The target is a bacterial response regulator, which may be a single domain of a longer protein.

Target sequence: MTTATSGDRTLHILLIEDDEVDVMNVRRAFQKNHIANPLYVATNGLEGLEMLRNGAVPEGRRLVLLDLNLPKMNGIEFLRVLRADPELRTVSVVVLTTSADERDKIDAYNLNVAGYLLKPVTFINFVEVMATLNKYWTLVEMP

Starting nanobody, with residues numbered sequentially from the first one shown: QVQLQESGGGLVQPGGSLRLSCAASGTITDETSMGWYRQAPGKERELVASIGGRDRTKYAESVEGRFTISRDNVKNTLYLQMNSLKPEDTAMYYCRDYNTGSWGQGTQVTVSS

Here is the predicted structure of the unmutated complex.
Amino acid sequence: MTTATSGDRTLHILLIEDDEVDVMNVRRAFQKNHIANPLYVATNGLEGLEMLRNGAVPEGRRLVLLDLNLPKMNGIEFLRVLRADPELRTVSVVVLTTSADERDKIDAYNLNVAGYLLKPVTFINFVEVMATLNKYWTLVEMP
Amino acid sequence: QVQLQESGGGLVQPGGSLRLSCAASGTITDETSMGWYRQAPGKERELVASIGGRDRTKYAESVEGRFTISRDNVKNTLYLQMNSLKPEDTAMYYCRDYNTGSWGQGTQVTVSS
């Protein structure tokens, strides 16, 4: 008997990013603004897939913040594998970009990206993206 | 930012036991997601065991029933109790904090007669 994951309403956030400064920016934005959503960090696409498959990032409500320029398995390769996996194909992905111009190139891959964040990630731009995706109500504040 | 330091490795005879420790410089809570990995010479690093929020655990098939992952939130330490060790368990063992993305430097486990 396996326990169903349907009872966890918390949004779990997986950041796939190999640049430690960029990781720190996200972590600082969460901490400074009291966002208590669990944050998980992978440094390449292969680690990210492993964490989604092995339960390090719990099943249920999950959002991936994805940098495309990653070692080993880059972000486009990660997206393709994710969308081809019957158990992961619906996982929401927000792509981290360095310029507004990258959006059209990424959209051409037709990989069902839920949104885009311009780096550096800040609380303001993160909340704006989450509100656009109708996910703002899933953010958890720390007491 | 978080530093992880493994200890407890060594040389052991088949059938023996070892307990690995991974001390974290940051706070570990019952929601912290962590894991143990191992890498034998010439092989890819593989997951051995993981522990997530509310003490949910998972084990590689090859170690299930023999290894136990646990954490002590007071000591900020992750453990791997390894029983009934086999030569196939010989590897460098690494601690991973999934929430920070940090890895330890590893501790060697050698199982030989």

Everything said here about structure and binding comes from computational prediction, not from measurement.

## Mutant 1: Lys58→Arg/Gly101→Met

The starting nanobody served as the first working design. Its Lys58, in CDR2, lay against the target's Asn54, while Gly101, in CDR3, only grazed the target's Val41. Both were replaced together. The mutant ranked far lower, so the starting nanobody remained the working design. Neither new side chain could be placed with confidence. Arginine keeps lysine's positive charge, whereas methionine is much bulkier than glycine, so crowding at 101 is a possible cause, though the pair cannot be separated.

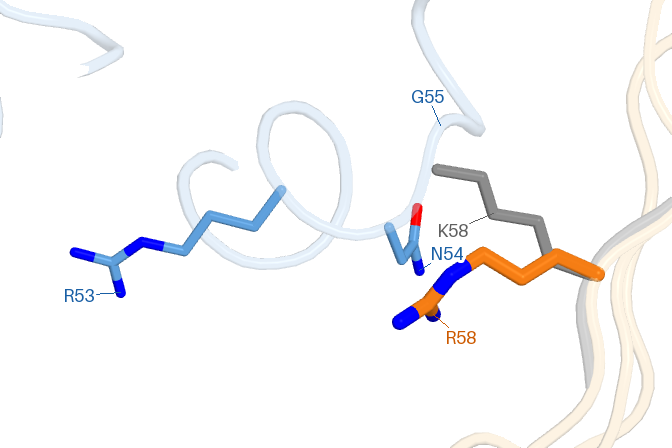
Lys58→Arg laid onto the earlier design's pose, with the old side chain gray, the new one orange, and target residues Arg53, Asn54 and Gly55 blue. Here and below, any dashes link polar atoms that lie close in one sampled model; the description keeps to bonds found in a majority of the models.

## Mutant 2: Gly101→Ala

This substitution took the same CDR3 glycine, with its marginal contact to the target's Val41, and added only a methyl group. The mutant was predicted to bind more weakly, and the working design stayed as it was. Yet Ala101 did settle against Val41, a fuller contact than glycine had made. The contacts therefore do not explain the result.

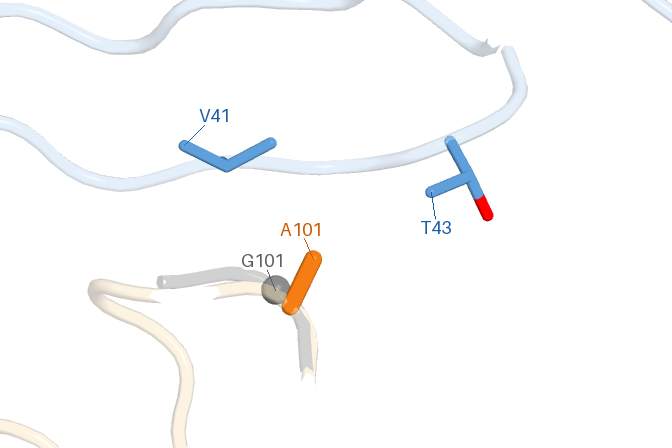
Gly101→Ala beside target residues Val41 and Thr43.

## Mutant 3: Gly53→Pro

Gly53, in CDR2, had no lasting contact with the target. With proline in its place, the mutant ranked better and became the new working design. Pro53 rested on the target's Pro58, probably because it offers a nonpolar surface that glycine lacks. Other binder residues gained contacts too: Ser33 touched the target's Ala56, the Ser50 side chain hydrogen-bonded to the backbone of the target's Asn54, and Tyr98 formed a hydrogen bond with Asn54.

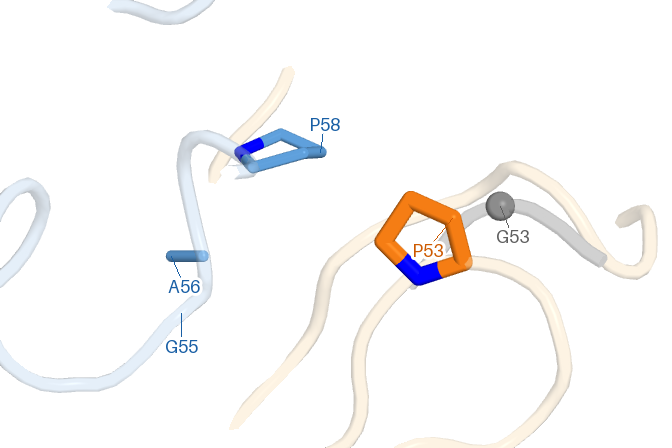
Gly53→Pro near target residues Gly55, Ala56 and Pro58.

## Mutant 4: Ser50→Asn/Thr100→Phe

In the working design, the side chain of Ser50 (CDR2) hydrogen-bonded to the backbone of the target's Asn54. Thr100 (CDR3) made only slight contact with the target's Arg27 and Val41. Changing both gave a mutant predicted to bind more tightly, and it was carried forward. Asn50 kept the backbone hydrogen bond and added one to the Asn54 side chain, while Phe100 lay against Arg27. Ser33 lost its contact with Ala56, and Tyr98 its hydrogen bond to Asn54. Asparagine's larger polar group may account for the added bond, but the two substitutions' shares in the gain are unknown.

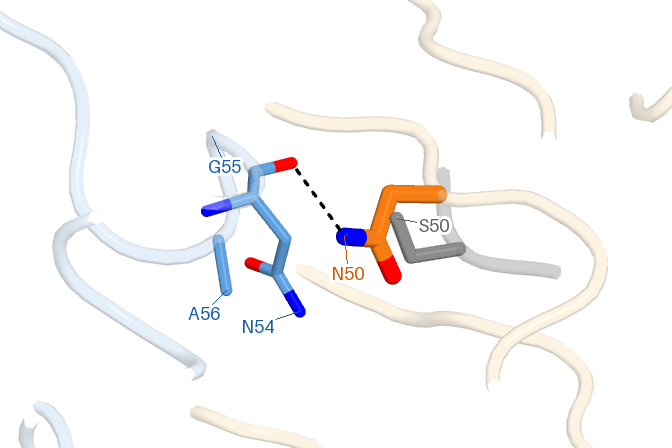
Ser50→Asn with target residues Asn54, Gly55 and Ala56.

## Mutant 5: Lys58→Asn

By now the Lys58 side chain hydrogen-bonded to the backbone of the target's Arg53 as well as lying against the target's Asn54. Asparagine is shorter and carries no charge. The mutant ranked about level with the working design, which was kept. Asn58 hydrogen-bonded to the backbone of Asn54 instead. One polar side chain seems to have stood in for another, with little sign that the positive charge mattered here.

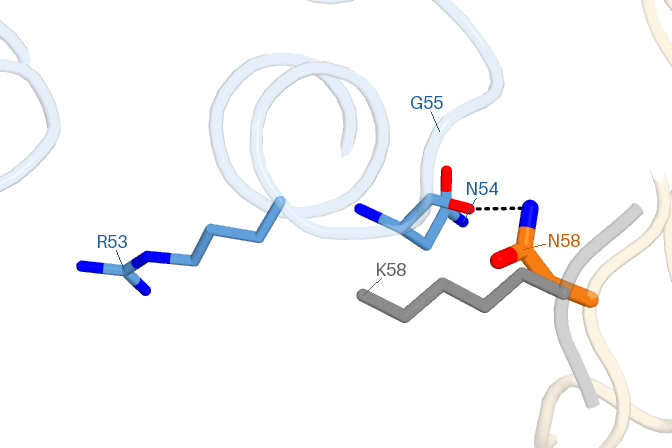
Lys58→Asn with target residues Arg53, Asn54 and Gly55.

## Mutant 6: Arg96→Leu

Arg96, in CDR3, lay along the target's Glu47 and formed a salt bridge with it. Leucine replaced it, with no other change. The mutant ranked far worse, leaving the working design in place, and the prediction gave no dependable position for Leu96. The likely reason is charge: leucine cannot pair with an acidic glutamate.

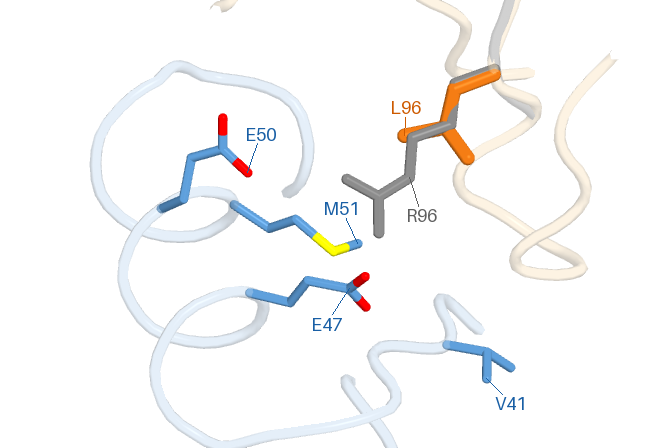
Arg96→Leu laid onto the earlier design's pose, near target residues Val41, Glu47, Glu50 and Met51.

## Mutant 7: Ser33→Tyr/Asn99→Glu

Ser33, in CDR1, touched the target's Tyr40, and its side chain hydrogen-bonded to the backbone of the target's Ala56. Asn99, in CDR3, did more: its backbone hydrogen-bonded to the target's Arg27, its side chain to the backbone of Leu39, and it also lay against Tyr40. With both replaced, the mutant was predicted to bind much more weakly and was not adopted. Neither new residue had a reliable modelled position. Tyrosine is far larger than serine and may not fit, but the effect of Glu99 cannot be told apart from it.

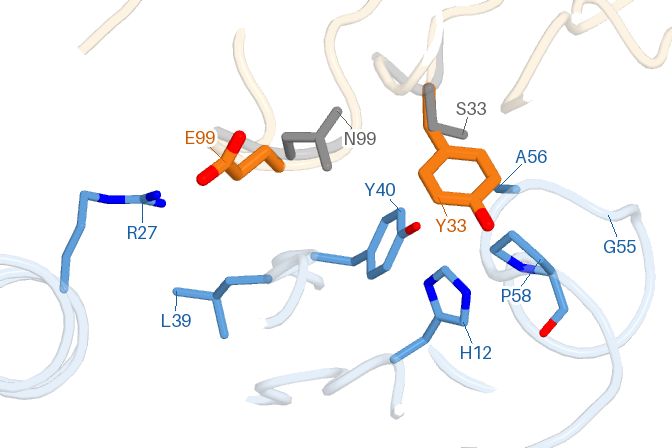
Ser33→Tyr/Asn99→Glu laid onto the earlier design's pose, with target residues including Arg27, Leu39, Tyr40 and Ala56.

## Mutant 8: Tyr98→Ile/Phe100→Trp

Tyr98, in CDR3, shared a backbone-to-backbone hydrogen bond with the target's Val41, and its side chain lay against Met51 and Ala56. Nearby, Phe100 rested on the target's Arg27. This double mutant ranked far below the working design, which did not change. The model was not confident about where either new side chain sat. Tryptophan is still aromatic but isoleucine is not, so loss of the ring at 98 is a plausible cause, though this pair does not prove it.

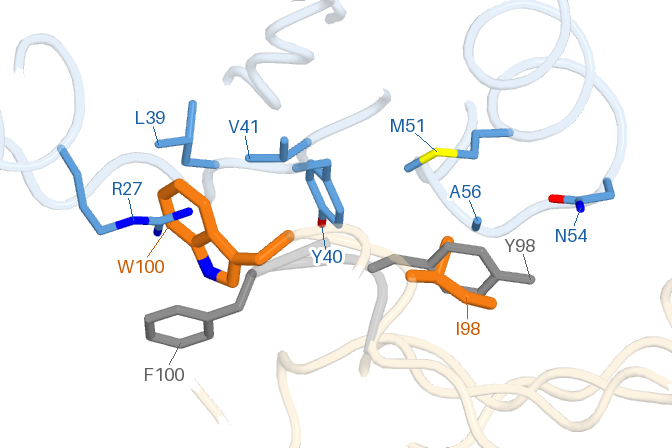
Tyr98→Ile/Phe100→Trp laid onto the earlier design's pose, with target residues including Arg27, Val41, Met51 and Ala56.

## Mutant 9: Asn50→Ser/Arg54→Gly

Asn50 held two hydrogen bonds to the target's Asn54, one to its backbone and one to its side chain. Its CDR2 neighbor Arg54 had no stable contact. The mutant with both substitutions ranked far worse, and the working design stood. Ser50 kept only the bond to the Asn54 backbone, and Gly54 touched nothing steadily. Ser33 regained Ala56, and Leu47, in the framework, met the target's Glu50. Serine's smaller polar group may explain the lost bond, but the contacts do not fully account for so large a drop.

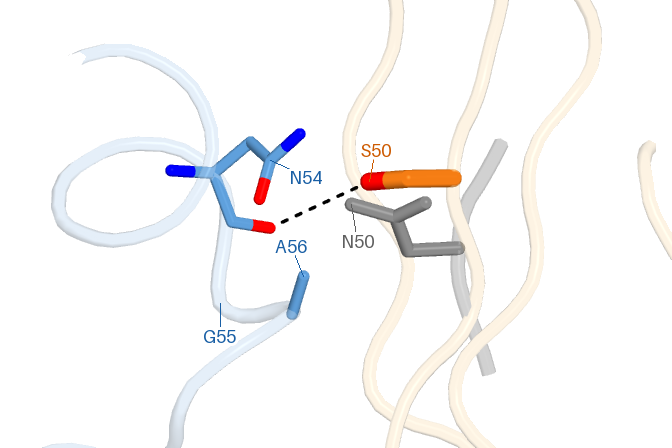
Asn50→Ser with target residues Asn54, Gly55 and Ala56.

## Mutant 10: Pro53→Tyr/Gly101→Ala

Pro53 rested on the target's Pro58, and Gly101 still only brushed Val41. The double mutant was predicted to bind more tightly and became the working design. Tyr53 hydrogen-bonded to the target's Thr10 and lay against His12, Pro38 and Pro58, while Ala101 settled on Val41. Asn99 lost its contact with Tyr40. Tyrosine combines a broad aromatic ring with a polar hydroxyl, which suits this mixed surface. Ala101 alone had ranked worse in the starting nanobody, but that was a different background, so credit for the gain remains unassigned.

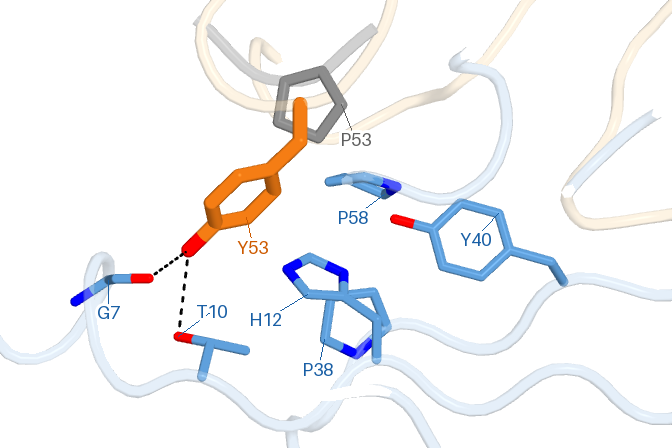
Pro53→Tyr among target residues including Thr10, His12, Pro38 and Pro58.

## Mutant 11: Tyr98→Lys

Tyr98 still had its backbone pairing with the target's Val41 and its side-chain contacts with Met51 and Ala56. Here lysine took its place, alone. The mutant ranked far lower, and the working design was retained. Lys98 had no trustworthy placement. A charged, non-aromatic chain is probably a poor match for the nonpolar side chains of Met51 and Ala56.

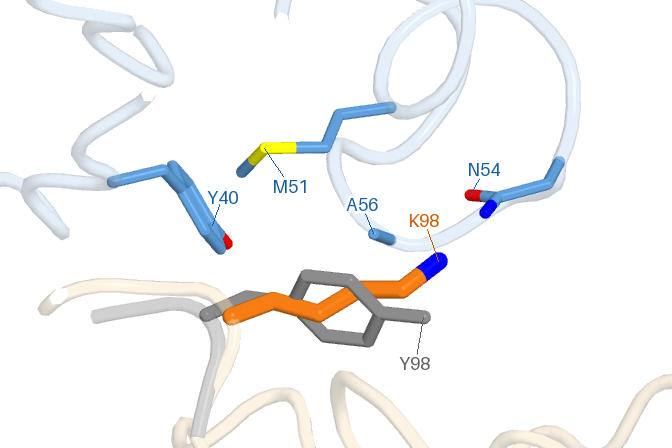
Tyr98→Lys laid onto the earlier design's pose, near target residues Tyr40, Met51, Asn54 and Ala56.

## Mutant 12: Tyr53→His/Arg96→Ile

Tyr53 reached the target's Thr10, His12, Pro38 and Pro58, and Arg96 now formed salt bridges with both Glu47 and Glu50. Histidine and isoleucine replaced them together. The result was a much weaker predicted binder, so nothing was carried forward, and neither new residue could be positioned confidently. Isoleucine cannot form salt bridges, which may well be the main loss. What His53 contributed is unclear.

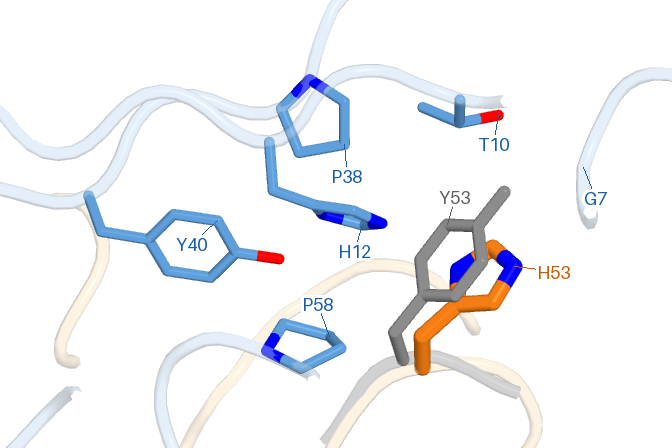
Tyr53→His laid onto the earlier design's pose, with target residues including Thr10, His12, Pro38 and Pro58.

## Mutant 13: Phe100→Gln

Phe100 lay against the target's Arg27. Glutamine is polar and has no ring. The mutant ranked essentially the same as the working design, which was kept. Gln100 made only a glancing contact with Arg27, suggesting that the aromatic contact at this position added little.

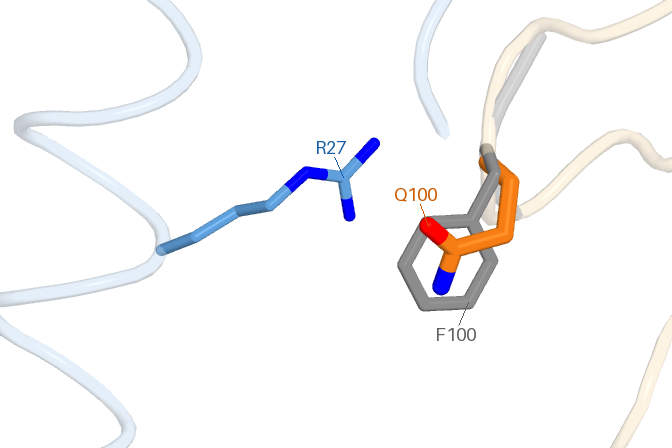
Phe100→Gln beside target residue Arg27.

## Mutant 14: Tyr53→Asp/Arg54→Lys

Besides the contacts of Tyr53 with Thr10, His12, Pro38 and Pro58, the working design had a salt bridge between Arg54 and the target's Asp8. Both CDR2 residues were changed. The mutant ranked worse, and the working design held its place. Asp53 made only light contact with His12 and Pro58, and Lys54 made no steady contact despite keeping its positive charge. Aspartate's small, non-aromatic side chain probably covers less of this surface, but the two effects remain mixed.

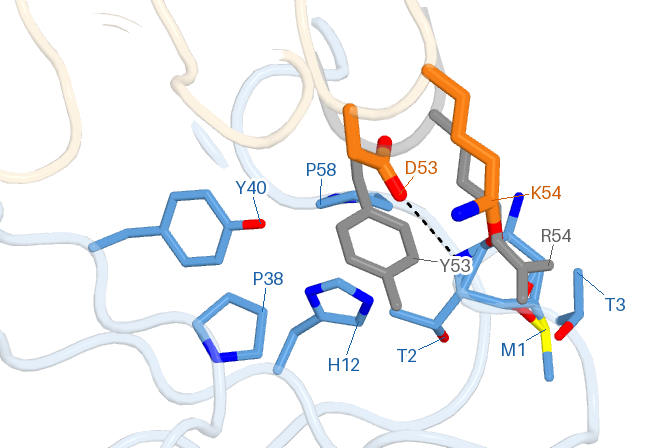
Tyr53→Asp/Arg54→Lys with target residues including His12, Pro38, Tyr40 and Pro58.

## Mutant 15: Asn50→Ser/Tyr53→Gly

This pair affected the two hydrogen bonds from Asn50 to the target's Asn54 and the whole set of Tyr53 contacts. The mutant was predicted to bind far more weakly, leaving the working design unchanged. Ser50 kept only the bond to the Asn54 backbone, and Gly53 had no steady contact. The modelled binder also shifted on the target: Ser33 touched Ala56, and Arg96 lay against Glu47 and hydrogen-bonded to the Val41 backbone, but lost its salt bridge with Glu50. Glycine has no side chain with which to replace tyrosine's contacts, a likely part of the loss.

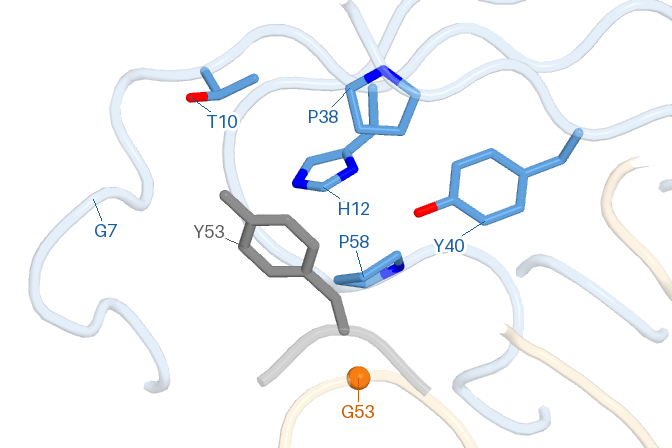
Tyr53→Gly with target residues including Thr10, His12, Pro38 and Pro58.

## Mutant 16: Arg54→Tyr/Ala101→Glu

Arg54 formed its salt bridge with the target's Asp8, and Ala101 lay against Val41. After both substitutions, the mutant ranked far worse and was set aside. Tyr54 had no steady contact. Glu101 touched Val41 and Thr43, yet Arg96 lost its salt bridge with Glu50. Tyrosine's lack of positive charge would explain the lost pairing with Asp8, but not how much each substitution cost.

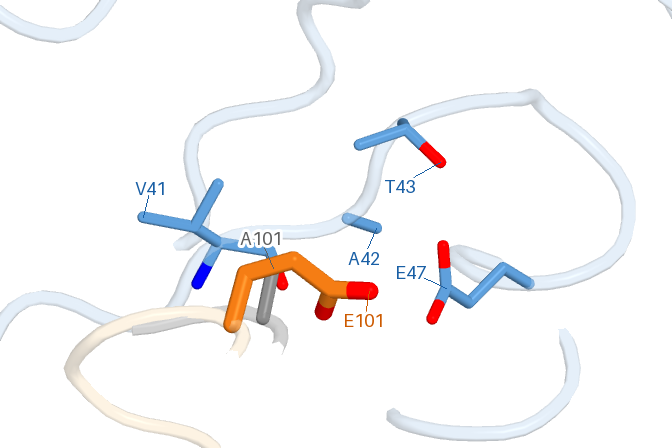
Ala101→Glu near target residues Val41, Ala42, Thr43 and Glu47.

## Mutant 17: Tyr98→Val/Asn99→Val

Tyr98 made its usual contacts with the target's Val41, Met51 and Ala56. Asn99 hydrogen-bonded through its backbone to Arg27 and through its side chain to the Leu39 backbone. With valine at both positions, the mutant ranked far lower, and the working design stayed. Neither valine had a dependable pose. Valine offers neither an aromatic ring nor a side chain able to hydrogen-bond, so both sites may have suffered.

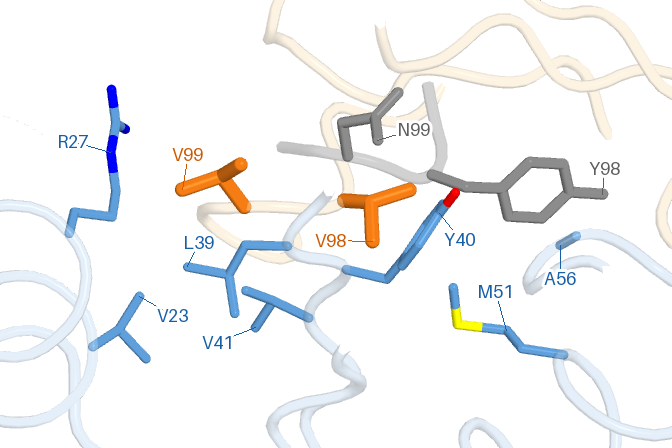
Tyr98→Val/Asn99→Val laid onto the earlier design's pose, with target residues including Arg27, Leu39, Val41 and Met51.

## The best design

The overall best was the Pro53→Tyr/Gly101→Ala mutant. Relative to the starting nanobody, it carries Ser50→Asn, Gly53→Tyr, Thr100→Phe and Gly101→Ala, and it is predicted to bind far more tightly.

Best design: QVQLQESGGGLVQPGGSLRLSCAASGTITDETSMGWYRQAPGKERELVANIGYRDRTKYAESVEGRFTISRDNVKNTLYLQMNSLKPEDTAMYYCRDYNFASWGQGTQVTVSS

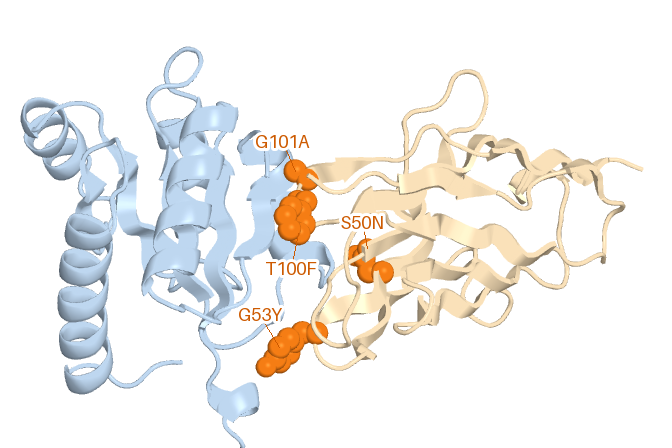
The whole final complex, with the target pale blue, the binder pale orange, and the side chains that differ from the start shown as orange spheres.

## What this target wants from a binder

The predictions most clearly favor two CDR3 residues. Position 96 needs a positive charge facing the target's Glu47 and Glu50; leucine alone was enough to undo the design. Position 98 favors tyrosine against Met51 and Ala56, and lysine alone was just as damaging.

In CDR2, position 53 appears to reward a side chain that covers the target's His12, Pro38 and Pro58. Proline improved on glycine, and tyrosine came with a further gain, though alongside Ala101. Asparagine at 50, bonded to the target's Asn54, and arginine at 54, paired with Asp8, also look favorable, but they were only ever changed in company.

Ser33 and Asn99 are best left alone on present evidence, which again comes only from paired substitutions. Positions 58 and 100 look more forgiving: asparagine and glutamine, respectively, cost almost nothing. At 101 a small residue seems safest, with alanine's value depending on its surroundings.

What the predictions advise against is removing the charge at 96 or the aromatic ring at 98. They also give reason for caution about bulk or negative charge at 101, and about shrinking the side chain at 53.